The target is the molybdopterin synthase sulfur carrier subunit from Bacteroidota.

Target sequence: MKIKLVTFGIAKEIIGAPECNLEVKVPCNIGDLKQILMTQYQEFKKLQSIKFAINENYQEDHFLLHEGDEVVIIPPVSGG

Starting nanobody, numbered sequentially like the target: QVQLQESGGGLVQAGGSLRLSCKASGIVSSIWSTTWYRQAPGKERELVALIDSRGRRFTVDSVKGRFTISRDNVQNTVYLEMNNLKPEDTAVYYCNAEGRYTSDEYWGQGTQVTVSS

Backbone model:
Amino acid sequence: MKIKLVTFGIAKEIIGAPECNLEVKVPCNIGDLKQILMTQYQEFKKLQSIKFAINENYQEDHFLLHEGDEVVIIPPVSGG
Amino acid sequence: QVQLQESGGGLVQAGGSLRLSCKASGIVSSIWSTTWYRQAPGKERELVALIDSRGRRFTVDSVKGRFTISRDNVQNTVYLEMNNLKPEDTAVYYCNAEGRYTSDEYWGQGTQVTVSS
């Protein structure tokens, strides 16, 4: 399935784009997405407290992703 | 470059409303996102709400349902509509803009919001 990552601050710097498409296996939850990102981007492992939001709400690790979901990566504090 | 100017702060009774404005000038087409932060005396600055250039928005749980972020593309202004204000909302509110394909970041000077009981 295809999802979109939406990034700000330090997450944008690490991923290198304000938004990007990602293809993931079905099923995939937020916890699985965290692992994919940590595998693809080594600096992502250093981020503690990052949060993920879908449809303007924070989502927990067990939340299942669906085709076309826009996953907003919320940085923990203002980046610089 | 981009310059930001906040306005709309002030003193309000608990339960009241305020609308903050963050007007952007300069190379405004380079802005990817605008974020409202707040900082109370003796506390760390915290994220309140954000809106990106495609209109996606997010508001933290502590103010969800009371605060709404929005953007006027004609006026190049981002708003924070604050309703049912509480004394714990008392802080200096800052707007921040970050660039689309750069690490450039711009800050306003801040606007004071004081909520009395």

All structures and outcomes here come from computer predictions, not measurements.

Say we only have budget for variants that improve binding: does S33G with G99L qualify? It does; predicted binding goes up, and this becomes the working design. In CDR1, glycine gives up most of the serine's contact with target F8. In CDR3, leucine keeps a backbone hydrogen bond to target K12. The nanobody's W32 now reaches target V6, and its R100 reaches target P18, so the benefit may come from how the loops settle.

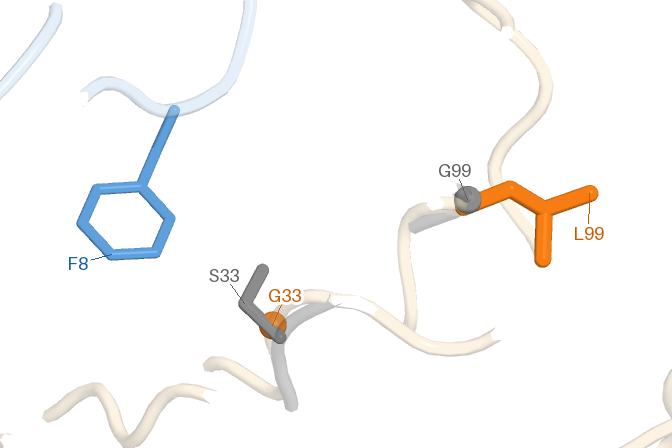
Close-up of G99L and S33G near target F8, with old side chains gray, new ones orange and target residues blue. Here and below, any dashes link polar atoms that lie close in one sampled model; the text follows the consensus of the predictions, so the two can differ.

Do T34V and F58I together tend to improve or spoil binding? They are predicted to improve it, and both join the working design. Position 34 in CDR1 has no lasting target contact either way. In CDR2, isoleucine keeps the phenylalanine's contacts with target A53, E56 and Y58, drops N57 and trades I74 for V72. A smaller, branched side chain may suit this partly hydrophobic patch, though the round can't divide the credit.

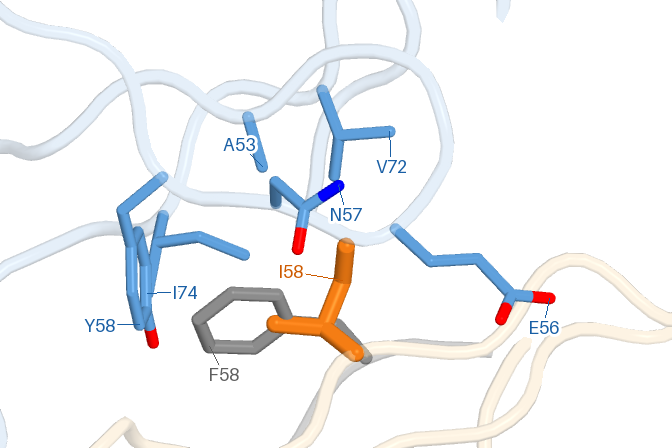
F58I beside target A53, E56, N57, Y58, V72 and I74.

How would you describe the impact of D52K with R54I? Strongly negative, most likely, so neither is kept. In CDR2, D52 lies against target F8 and R54 forms a salt bridge with target E19. With one charge reversed and the other removed, the nanobody can't be placed reliably, and either mutation could be responsible.

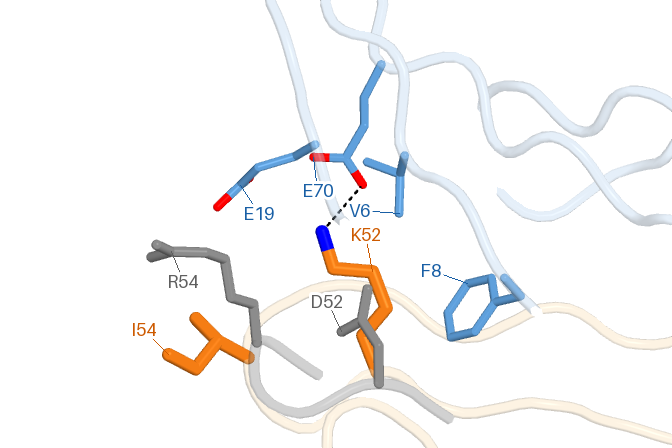
D52K and R54I with target V6, F8, E19 and E70.

What verdict does L50R get? Favourable; predicted binding rises, and it enters the working design. Like leucine, this CDR2 arginine rests against target F8, perhaps suiting the aromatic ring with its long stem and flat, charged tip. Nearby contacts shift: the nanobody's L47 takes up F8 as W32 and D52 release it, W32 also leaves target V6, and I58 meets target I74.

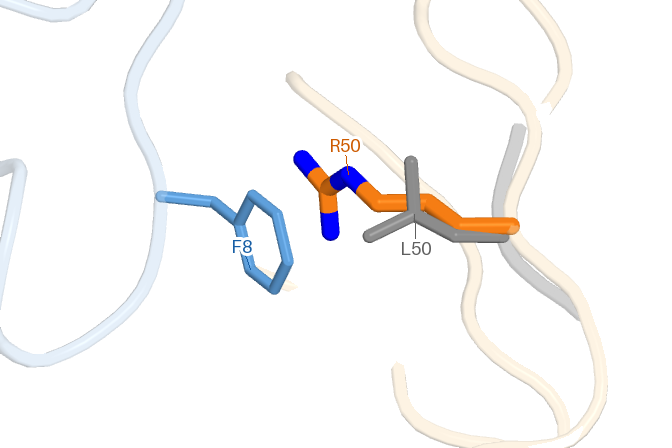
L50R beside target F8.

Does T59L earn a place in the budget? No; predicted binding is flat. Threonine and leucine alike only graze target E56 and Y58 from this CDR2 position. The neighbouring I58 gains contact with target Y58 and V72, to no evident benefit.

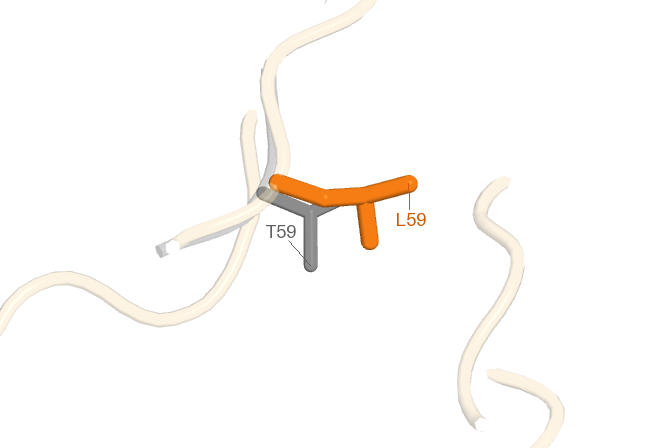
T59L, with no target residue near enough to draw.

Does R56K with E98T help or hurt? It is predicted to hurt badly, leaving no trustworthy arrangement of the complex, and is dropped. R56 in CDR2 lies against target V6 and forms salt bridges with E19 and E70, despite the target's positive K4 nearby. E98 in CDR3 touches target F8, hydrogen-bonds to the G9 backbone and pairs with K12. Lysine lacks arginine's broad tip, and threonine is short and uncharged, so either could break an anchor.

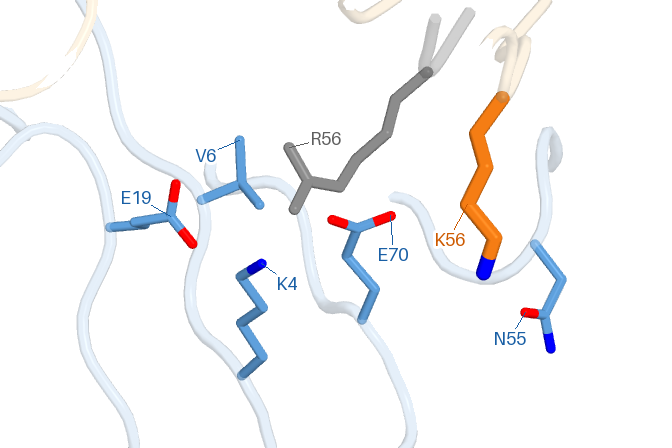
R56K with target K4, V6, E19, N55 and E70.

What is the impact of S30D with R54S? Negligible, most likely, and the working design stands. Position 30 in CDR1 makes no lasting target contact with either side chain. Serine at 54 loses the salt bridge to target E19, while the nanobody's W32 regains target V6. That bridge looks dispensable.

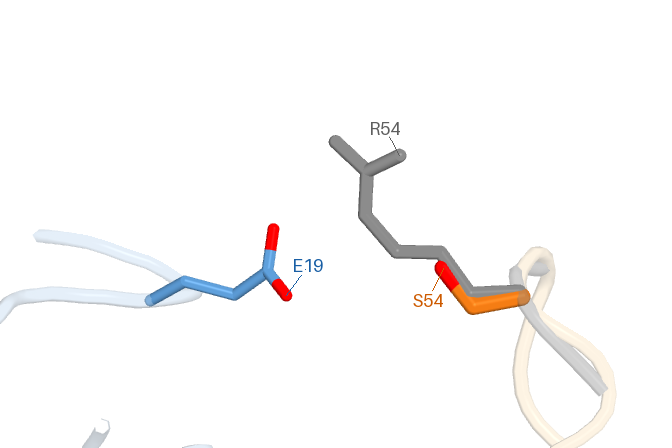
R54S near target E19.

And the verdict on W32Q with R50L? Unfavourable; predicted binding falls, so both are discarded. W32 in CDR1 spreads across target K12, P18 and E19. Glutamine keeps its hydrogen bond to the target's T7 backbone, adds one to K12 and touches F8, but loses that broad coverage. Leucine at 50 still meets target F8, while the nanobody's L47 loses it. Undoing the helpful L50R could account for the drop, so W32's share is unclear.

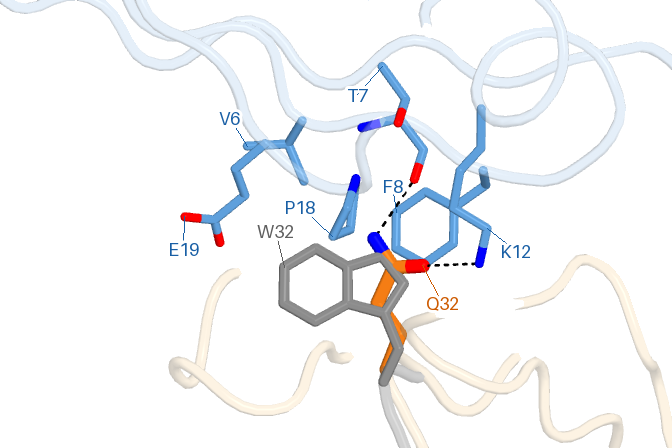
W32Q among target V6, T7, F8, K12, P18 and E19.

Is E98L with R100V worth paying for? No; predicted binding drops sharply, with no dependable placement on the target. Leucine can't reproduce E98's bonds to target G9 and K12. Valine can't form the salt bridge to target E19 made by R100, which also touches P18. Losing polar links from CDR3 is a plausible cause.

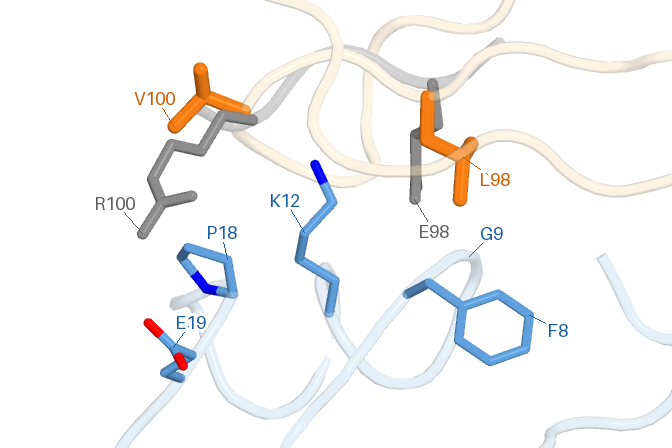
E98L and R100V laid onto the working design's pose, with target F8, G9, K12, P18 and E19.

Does R54S alone improve or spoil binding? It seems to do neither in the prediction, and isn't kept. Again the bridge to target E19 goes and W32 picks up target V6. The nanobody's R56 and R100 also pair with E19, which may make R54 redundant.

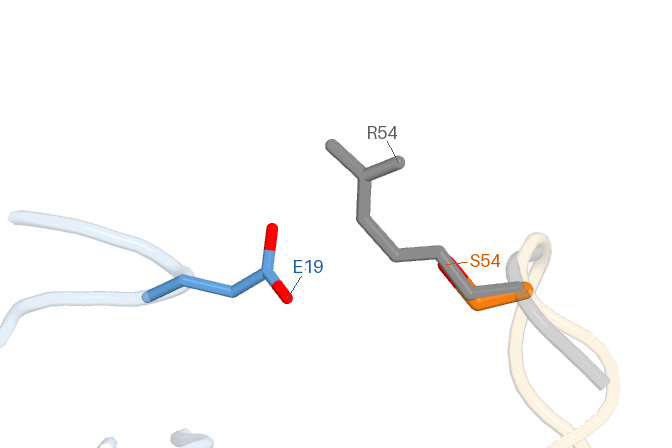
R54S and target E19.

How about the impact of I58F? Strongly negative, most likely, so isoleucine stays. It touches target I74, whereas phenylalanine reaches A53, E56 and Y58 as well. The contacts don't explain the loss, but this lone reversal suggests F58I contributed to the earlier gain. Touching more of the target need not mean fitting it better.

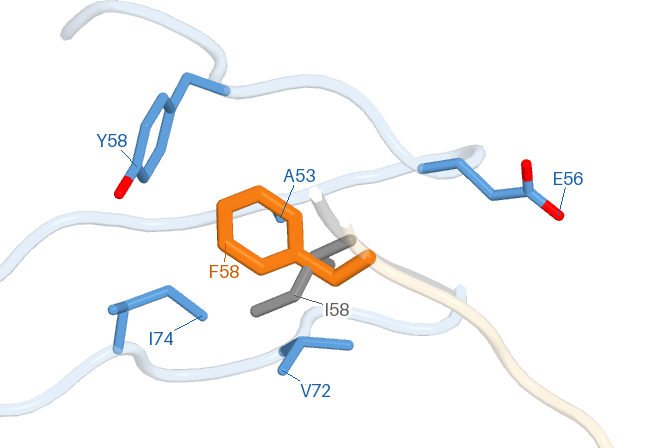
I58F beside target A53, E56, Y58, V72 and I74.

What verdict do R54S and T59L get together? Neutral; predicted binding is flat, and neither is adopted. The bridge to target E19 disappears, L59 only skims target E56 and Y58, and the extra W32 and I58 contacts seen with each mutation recur without adding up to a gain.

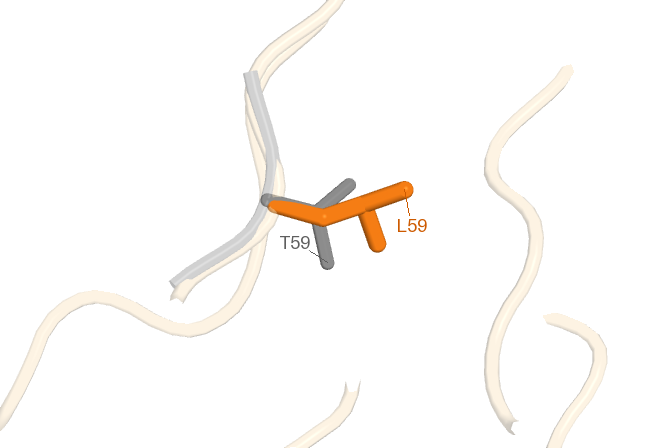
T59L, with no target residue within drawing range.

Does D52T with S103G make the cut? It doesn't; predicted binding falls steeply, and the complex becomes uncertain. D52 now only brushes target V6, while S103 in CDR3 touches target E13. Such light contacts hardly explain the result. D52 may help shape CDR2, or glycine may loosen CDR3.

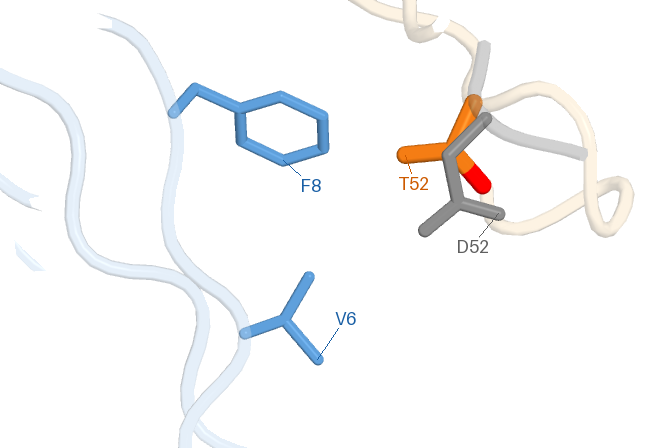
D52T near target V6 and F8.

Does R100T with Y101E improve or spoil things? Apparently neither in the prediction, so the working design is unchanged. Threonine keeps the backbone hydrogen bond to target K12 but loses P18 and the E19 salt bridge. Glutamate gives up the tyrosine's contact with target P18. Both CDR3 side chains look expendable, which points toward E98L as the costly partner of R100V.

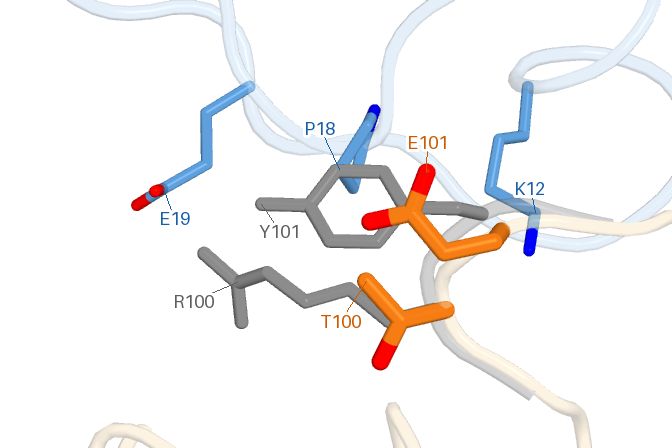
R100T and Y101E with target K12, P18 and E19.

How would you rate W32E with R56N? Strongly negative for binding, most likely, and both are rejected. Glutamate loses all of W32's steady contacts, and may be repelled by target E19. Asparagine offers a hydrogen bond to target E70 in place of R56's salt bridges and its contact with V6. Either loss could matter.

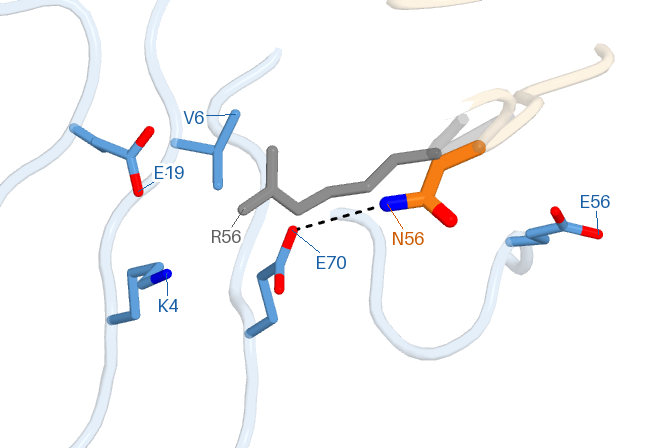
R56N with target K4, V6, E19, E56 and E70.

What is the verdict on R54Y with Y101R? Neutral; predicted binding holds level, and the pair isn't kept. Tyrosine at 54 touches target E19 without a salt bridge, and arginine at 101 loses target P18. Both positions again look tolerant.

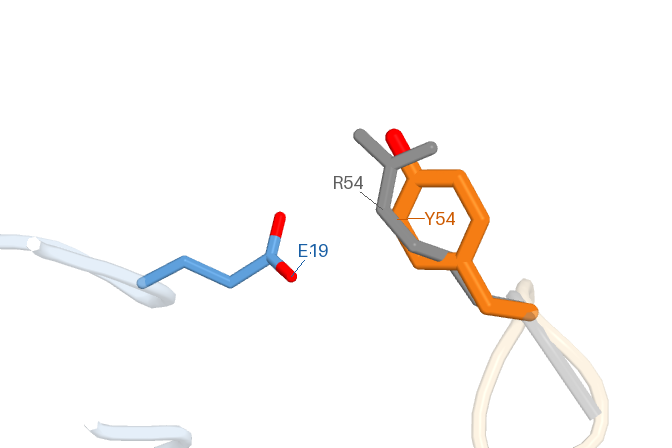
R54Y beside target E19.

Does Y101I qualify for the budget? No; predicted binding is flat. Isoleucine leaves target P18 and just grazes K12, which the nanobody's W32 stops touching. The tyrosine ring seems to contribute little.

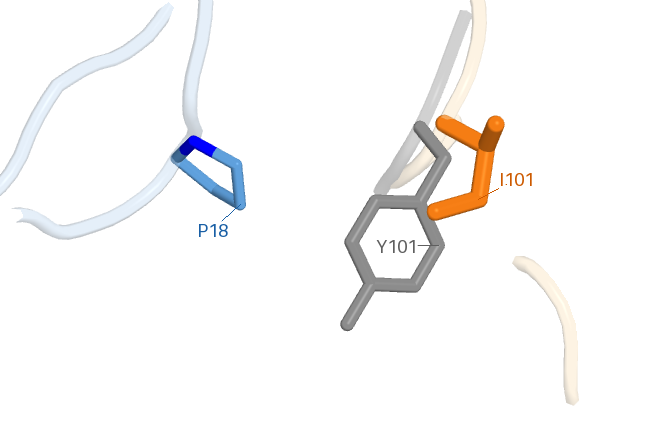
Y101I near target P18.

The best design overall carries S33G, T34V, L50R, F58I and G99L. It is predicted to bind far better than the start, with a confidently modelled interface.

Final sequence: QVQLQESGGGLVQAGGSLRLSCKASGIVSSIWGVTWYRQAPGKERELVARIDSRGRRITVDSVKGRFTISRDNVQNTVYLEMNNLKPEDTAVYYCNAELRYTSDEYWGQGTQVTVSS

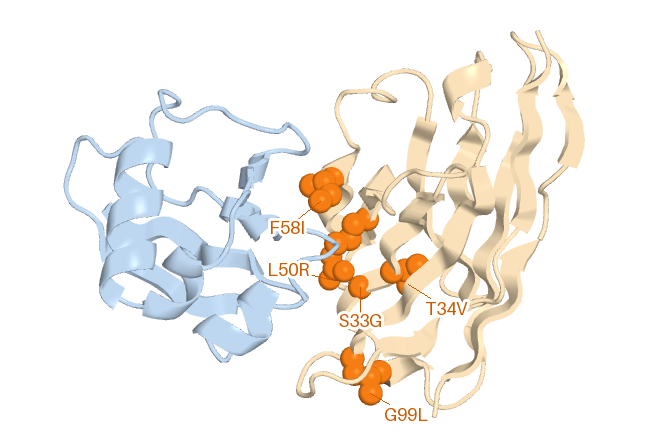
The whole final complex, with the target pale blue, the nanobody pale orange and side chains that differ from the start as orange spheres.

The predictions favour arginine at nanobody position 50 against target F8, and isoleucine rather than phenylalanine at 58 near target I74. These have the clearest support, while G33, V34 and L99 arrived only in pairs. They also favour keeping a broad aromatic at 32 across target K12, P18 and E19, arginine at 56 between the target's acidic E19 and E70, and glutamate at 98 facing target G9 and K12. Replacing these, or the nanobody's D52, looks risky, although each was changed only alongside another mutation.

CDR3 holds target K12 partly through its backbone, and the side chains at 100 and 101 tolerate several replacements, as do those at 54 and 59 in CDR2. Extra contacts or salt bridges alone are a poor guide to predicted binding on this target.